Designing a nanobody against a pyrimidine dimer DNA glycosylase

A tyrosine on a helix of the target, a pyrimidine dimer DNA glycosylase from Bacillota, offers a binder both an aromatic ring to lean on and a hydroxyl for hydrogen bonding. The surrounding site mixes hydrophobic side chains with glutamates. Every structure and every effect on binding described here comes from computer prediction rather than measurement.

Target sequence: MRLWHQDIIELLPRQQLLGQHRECCALRGNGWGRKHETVDYVFRYSPYRLFAYHQLVMEEMMERGYRVSKEWLIAEYRGMKCPRYDTLNPVDLETPIYPEHNQDYLQECLWNLKAKGIDLPINKIK

Starting nanobody: QVQLVESGGGLVQAEGSLRLSCLVSGDFSGNDFMGWYRQAPGKQREFVARILPGNLKLYADSVRGRFTISKDNSKKTLYLQMGSLQPEDTAVYYCRLSNLPIYWGQGTQVTVSS

Predicted structure:
Amino acid sequence: MRLWHQDIIELLPRQQLLGQHRECCALRGNGWGRKHETVDYVFRYSPYRLFAYHQLVMEEMMERGYRVSKEWLIAEYRGMKCPRYDTLNPVDLETPIYPEHNQDYLQECLWNLKAKGIDLPINKIK
Amino acid sequence: QVQLVESGGGLVQAEGSLRLSCLVSGDFSGNDFMGWYRQAPGKQREFVARILPGNLKLYADSVRGRFTISKDNSKKTLYLQMGSLQPEDTAVYYCRLSNLPIYWGQGTQVTVSS
Repeated sequence: MRLWHQDIIELLPRQQLLGQHRECCALRGNGWGRKHETVDYVFRYSPYRLFAYHQLVMEEMMERGYRVSKEWLIAEYRGMKCPRYDTLNPVDLETPIYPEHNQDYLQECLWNLKAKGIDLPINKIK
Repeated sequence: QVQLVESGGGLVQAEGSLRLSCLVSGDFSGNDFMGWYRQAPGKQREFVARILPGNLKLYADSVRGRFTISKDNSKKTLYLQMGSLQPEDTAVYYCRLSNLPIYWGQGTQVTVSS
């Protein structure tokens, strides 16, 4: 489980994009706060950052015509099996959504995908 | 039901400025994913700028530092402040709101003369 660097979301193959959506759903719900080496930093910030990150994933899914349940567009929503936040206050963010999504992390993500036989078009990374 | 109406386009000299507006009518959430896209003659529609939850602003490389996206939730309006305009910025500019379904405006023409 990991959050791909935000700058490669729009380049992910279908399987990795859909997988990222499922992982975001899990983390917003009952997965929140459960120890996992690759995502522990996520729990040190407001859950609102995860919602903003998930919006990037869902926007790309909608652009490709993939189905997105509209409830996930609600910041407080945590899935059918987890009670919604009563209030989830917006926070102002700067890019990147997570400071950990830096240039070194981008290279780590590209290496991970390459080890799986996935070569992203690096010249399209924004 | 949501409708998007762009305005503020027109003819401008190179190095000039324009401010585009996109008025949202109907249901509007402050958390909506919104953005600007453009289409030049003979080209595919391309991303220009988007604003995400948390007031996070993302720009295409071609406009970074020259354009500023913003929104005013009380006025239900998305803005694009365009500065240092060049002939290559000539296009129809579209407002987009991603709130299942995706909504597009009719577009507003921006023409930059040399």

Residues are numbered sequentially along each chain, not by an antibody scheme. At the start, the tyrosine, target Y48, meets binder N31 in CDR1 and P53 and G54 in CDR2, while CDR3 lies against target E59, M62 and their neighbours. Each trial alters the best design so far, called the parent.

1. What happens with F33->H in CDR1, G54->H in CDR2 and R96->N in CDR3? Result: Predicted binding is much weaker, and the parent stays. In the parent, F33 rests on target Q55, L56 and E59, the G54 backbone hydrogen-bonds to target Y48 and L93, and R96 forms salt bridges with target E59 and E63. The variant cannot be placed reliably, so lost packing, crowding and lost charge all remain possible causes.

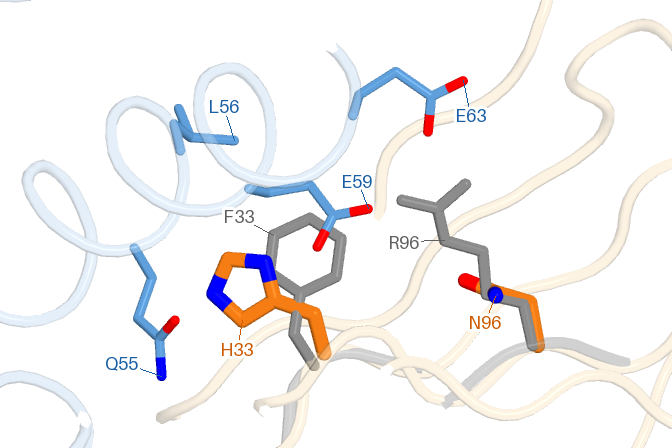
F33->H and R96->N are overlaid on the parent's pose near target Q55, L56, E59 and E63, with old side chains gray, new ones orange and target residues blue. Only one of the repeated predictions is pictured each time, with dashes for its possible hydrogen bonds; the text counts only contacts that most of the models share.

2. How does L52->Y in CDR2 fare? Result: It is predicted to impair binding severely and is dropped. Binder L52 makes a hydrophobic contact with target L56. No dependable arrangement emerges with tyrosine, whose larger ring and polar tip may not fit the space that leucine fills.

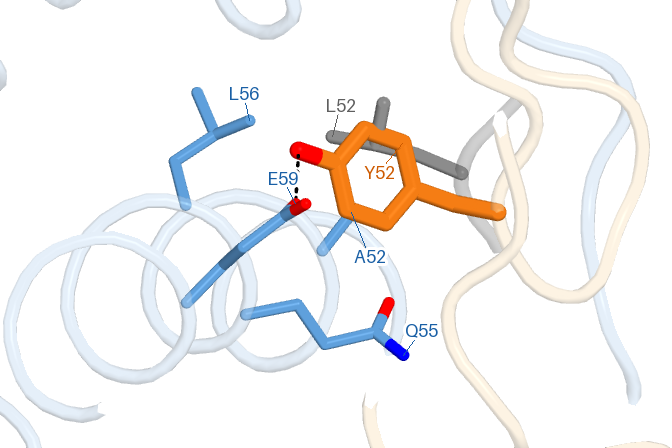
L52->Y is shown beside target A52, Q55, L56 and E59.

3. What does N55->I in CDR2 do? Result: Computed binding goes down sharply, so asparagine stays. Binder N55 only grazes target D92 and L93, and the variant has no trustworthy pose, so contacts do not explain the loss. One possibility is that the loop needs a backbone shape that asparagine adopts more easily than branched isoleucine.

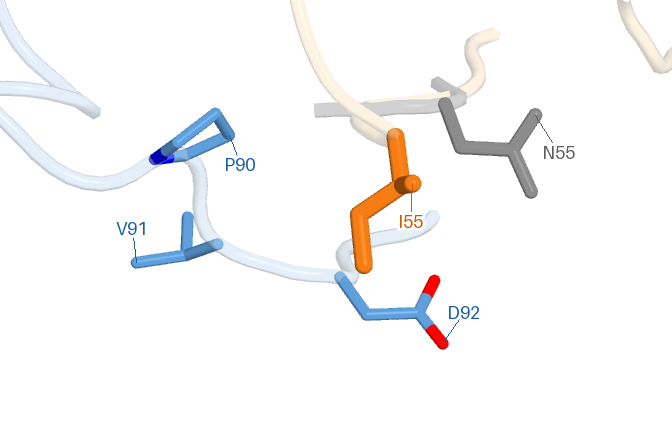
N55->I is shown near target P90, V91 and D92.

4. What follows from F33->Q in CDR1 with L100->G in CDR3? Result: Predicted binding is far weaker, and neither change is kept. The parent's F33 covers target Q55, L56 and E59, while its L100 nestles among target M62, V68, K70 and L73. Both changes remove hydrophobic surface, which may be why no convincing complex forms in the model, but their effects cannot be separated.

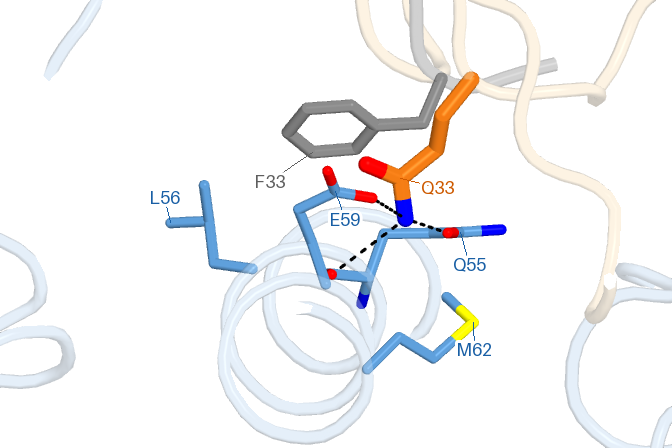
F33->Q appears with target Q55, L56, E59 and M62.

5. How do L52->I in CDR2 and S98->T and I102->E in CDR3 act together? Result: They are predicted to impair binding greatly and are discarded. Beforehand, binder L52 touches target L56, S98 hydrogen-bonds to target E59, and I102 lies against target M62. The variant's placement is uncertain. A new negative charge beside methionine and near the target's glutamates is a plausible liability, though it is not tested alone.

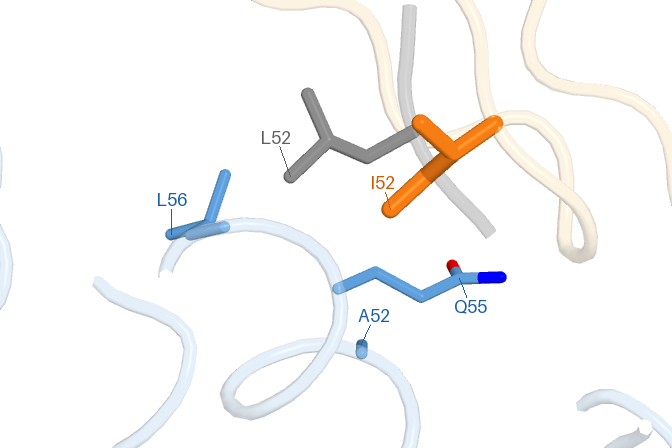
L52->I appears with target A52, Q55 and L56.

6. What is the effect of L56->A in the binder's CDR2? Result: Computed binding goes down, and leucine is retained. Leucine spans target L93, E94, T95 and I97, whereas alanine reaches only L93. Binder N31, P53 and L100 also lose contact with target F51, A52 and V68, respectively. Binder R50 gains a salt bridge to target E59, apparently too little to offset the thinner packing.

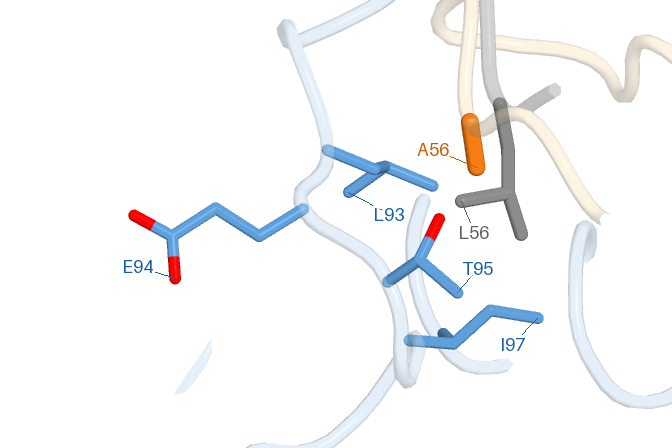
Binder L56->A is shown against target L93, E94, T95 and I97.

7. What happens with L58->E in CDR2? Result: It is predicted to improve binding, and the variant becomes the parent. Leucine only brushes target L56 and T95, while glutamate forms a salt bridge with target K126. Trading an underused hydrophobic side chain for a charge pair probably explains the gain, even though binder R50 now also sits near the similarly charged K126.

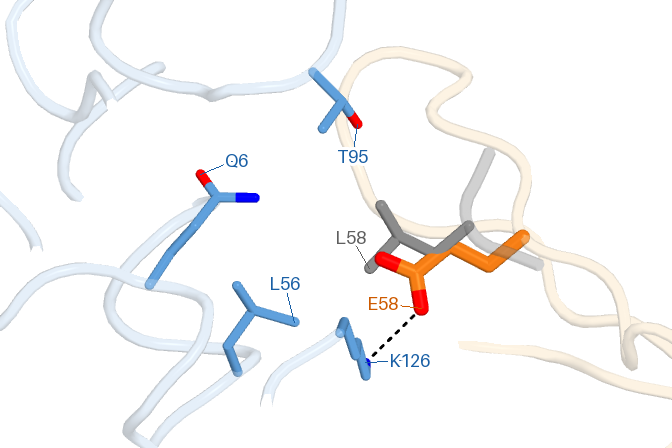
L58->E is shown among target Q6, L56, T95 and K126.

8. What comes of L52->I and G54->A in CDR2 with R96->E in CDR3? Result: Predicted binding is much weaker, leaving the parent in place. The changes affect the contact of binder L52 with target L56, the G54 backbone bonds to target Y48 and L93, and the pairing of R96 with target E59 and E63. Glutamate would be expected to repel those acids, but without a reliable pose the cause stays open.

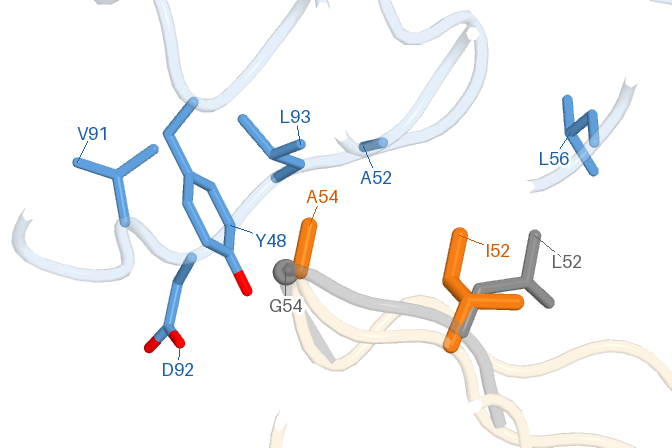
G54->A and L52->I are overlaid on the parent's pose near target Y48, A52, L56 and L93.

9. How does the binder respond to P53->S and L56->F in CDR2 plus R96->I in CDR3? Result: Computed binding goes down steeply, and the set is rejected. In the parent, P53 sits against target Y48, F51, A52 and Q55, binder L56 against target L93, E94 and I97, and R96 pairs with target E59 and E63. Isoleucine cannot form those salt bridges, but the modelled complex is too uncertain to single out any change.

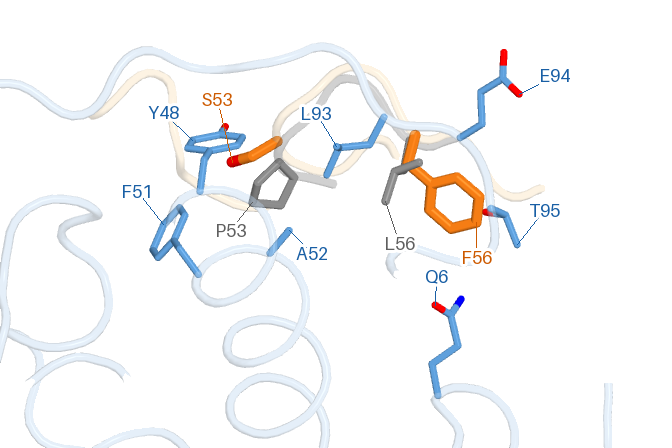
Binder P53->S and L56->F are overlaid on the parent's pose near target Y48, F51, L93 and E94.

10. What does binder L56->F do alone? Result: Predicted binding is far weaker, so leucine stays. The ring keeps the contacts with target L93, E94 and I97 and adds T95, while binder P53 loses touch with target A52. These small shifts hardly account for so large a drop. Taken with trial 6, they suggest that leucine's size and shape matter more than the extent of contact.

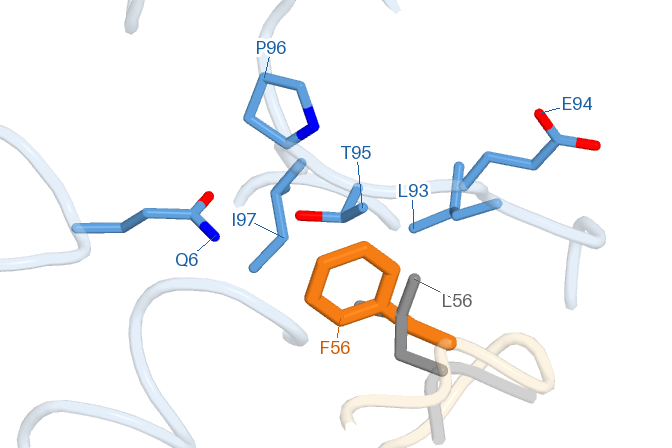
Binder L56->F appears beside target L93, E94, T95 and I97.

11. What follows from P53->A in CDR2 with N99->K in CDR3? Result: Predicted binding is much stronger, and both changes enter the parent. Alanine preserves proline's packing against target Y48, F51 and A52 and adds a backbone hydrogen bond to target Q55, which also gains contacts with binder N31 and L52. Binder residue 99 only skims target M62 and L73, before and after. The backbone NH that proline lacks is an attractive explanation, although neither change is isolated.

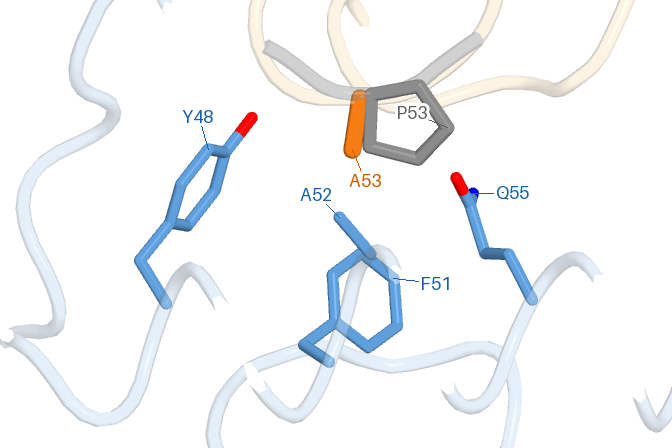
P53->A is shown with target Y48, F51, A52 and Q55.

12. How do F33->L in CDR1 and L100->V and I102->L in CDR3 fare? Result: Computed binding goes up, and all three are carried forward. Binder L33 keeps target Q55 and E59 but releases target L56. V100 keeps target V68 and K70 but releases M62 and L73, and L102 still meets M62. Elsewhere, binder L52 leaves target Q55, and binder E58 approaches the like-charged target E10. The contacts do not explain the gain, though smaller side chains may let the surfaces settle more comfortably.

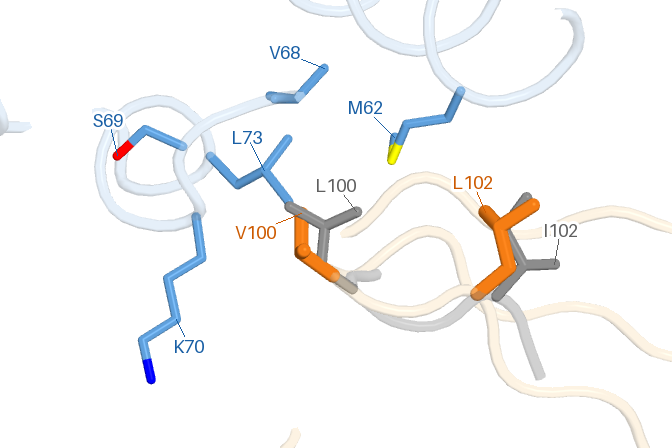
L100->V and I102->L appear with target M62, V68, K70 and L73.

13. What is the effect of V100->I in CDR3? Result: Predicted binding is about the same, and the parent keeps valine. Isoleucine retains the contacts with target V68 and K70 and extends to L73. This patch seems to accept either branched hydrophobic residue, with no evident reward for the extra reach.

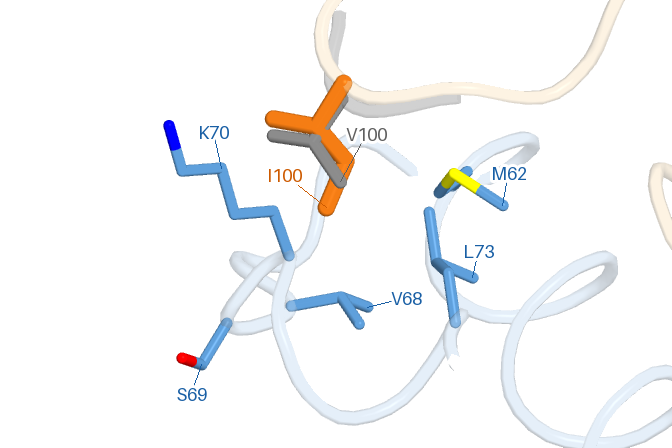
V100->I is shown near target M62, V68, K70 and L73.

14. What happens with L33->F in CDR1? Result: It is predicted to impair binding severely, so leucine remains. Phenylalanine adds target L56 to the contacts with Q55 and E59, and binder V100 reaches target L73, but the backbone bond from binder A53 to target Q55 disappears. The ring may disturb the seating of CDR2. Because F33 coexists with that bond in trial 11, its cost probably depends on the accompanying CDR3 residues.

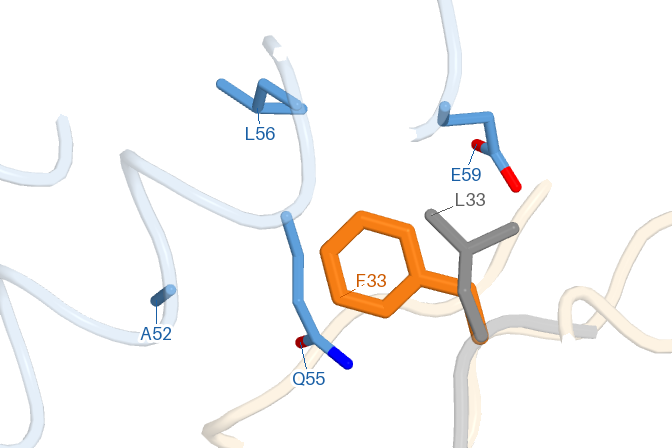
L33->F appears beside target A52, Q55, L56 and E59.

15. What does N31->D in CDR1 do? Result: Computed binding is essentially unchanged, and asparagine stays. Both residues hydrogen-bond to target Y48, lie against Y48 and F51, and make a backbone hydrogen bond with target Q55. Their shared shape and ability to accept hydrogen bonds appear to matter more here than charge.

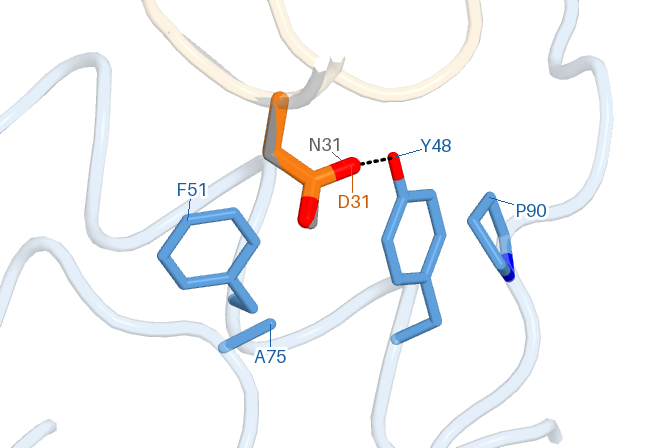
N31->D is shown with target Y48, F51, A75 and P90.

16. What comes of L52->I in CDR2 with R96->L and L102->Y in CDR3? Result: Predicted binding is weaker, and the parent stands. Binder I52 still touches target L56, and Y102 keeps target M62 while adding packing and a hydrogen bond to target E59. Binder L96, however, scarcely reaches E59, and the salt bridges to E59 and E63 are gone. That loss plausibly outweighs the new bond, although the changes are only tested together.

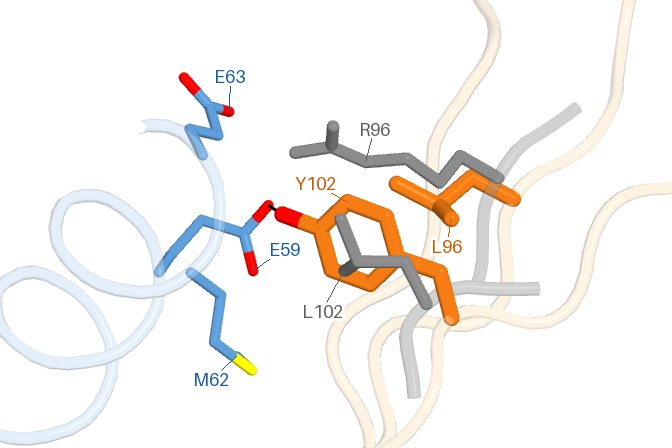
L102->Y and R96->L appear with target E59, M62 and E63.

17. How does S98->R in CDR3 fare? Result: Predicted binding holds roughly level, so serine is retained. Arginine replaces serine's hydrogen bond to target E59 with salt bridges to E59 and E63, and lies along E59 and M62. Meanwhile, binder V100 loses target V68 and binder L102 loses M62. The added charge pairing and the lost packing may cancel out.

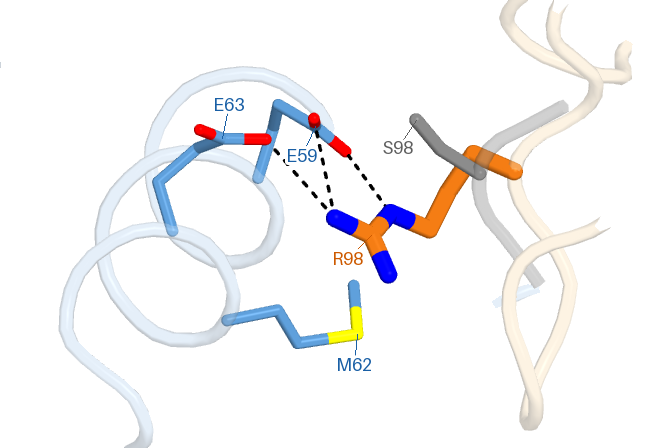
S98->R is shown beside target E59, M62 and E63.

18. What follows from L33->Y in CDR1, L56->D in CDR2 and R96->Y in CDR3? Result: Computed binding goes down sharply, and none is adopted. The parent sets L33 against target Q55 and E59, its own L56 against target L93, E94 and I97, and R96 opposite target E59 and E63. No credible pose is found for the variant. Extra bulk at 33, an acid near target E94 and the missing positive charge could each contribute.

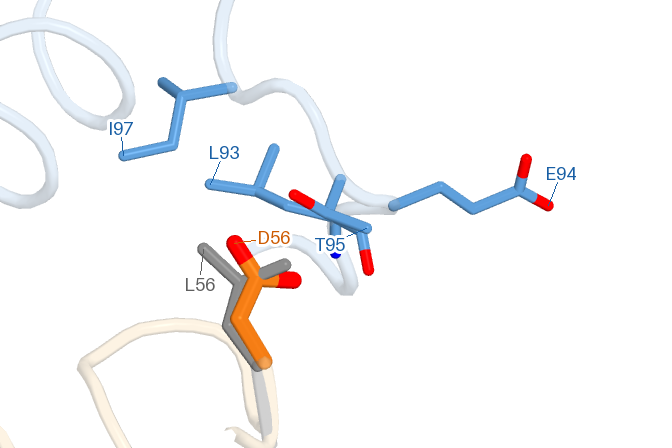
Binder L56->D is overlaid on the parent's pose near target L93, E94, T95 and I97.

The best design overall comes from trial 12, and its predicted binding is much stronger than that of the start. It carries F33->L, P53->A, L58->E, N99->K, L100->V and I102->L, and its interface is modelled with confidence.

Final nanobody: QVQLVESGGGLVQAEGSLRLSCLVSGDFSGNDLMGWYRQAPGKQREFVARILAGNLKEYADSVRGRFTISKDNSKKTLYLQMGSLQPEDTAVYYCRLSKVPLYWGQGTQVTVSS

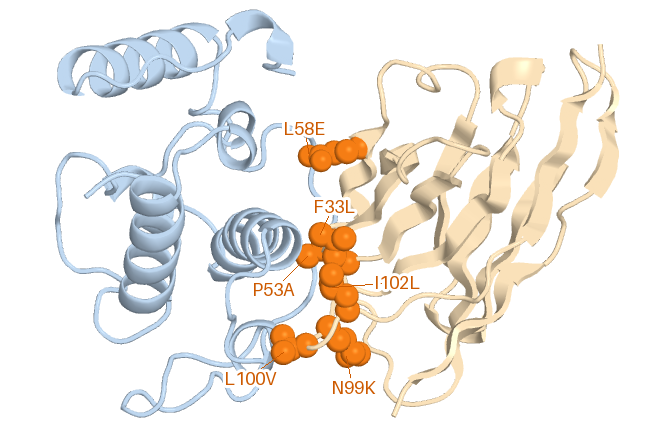
The whole final complex has the target in pale blue and the binder in pale orange, with side chains that differ from the start as orange spheres.

Around target Y48 and Q55, the predictions favor compact residues and backbone hydrogen bonds. Binder position 31 accepts asparagine or aspartate. Alanine at 53, introduced together with K99, packs while offering its backbone to Q55, and G54 links to target Y48 and L93. Leucine is preferred at binder positions 33, 52 and 56, where it supplies hydrophobic contact with moderate bulk.

For CDR3, the predictions favor arginine at 96 facing target E59 and E63, although it is only ever replaced alongside other changes. A hydrogen-bond donor, serine or arginine, suits 98. Valine or isoleucine at 100 covers target V68 and K70, and an aliphatic residue at 102 covers target M62. Back in CDR2, glutamate is favored over leucine at 58, but its salt bridge to target K126 is absent from the final model, where it lies near target E10 and binder R50 pairs with that acid.

The clearest things to avoid are tyrosine at binder position 52, phenylalanine or alanine at 56, isoleucine in place of N55 and, in the final setting, phenylalanine at 33. Across this site, the predictions favor side chains that fit closely over larger ones that merely touch more of the target.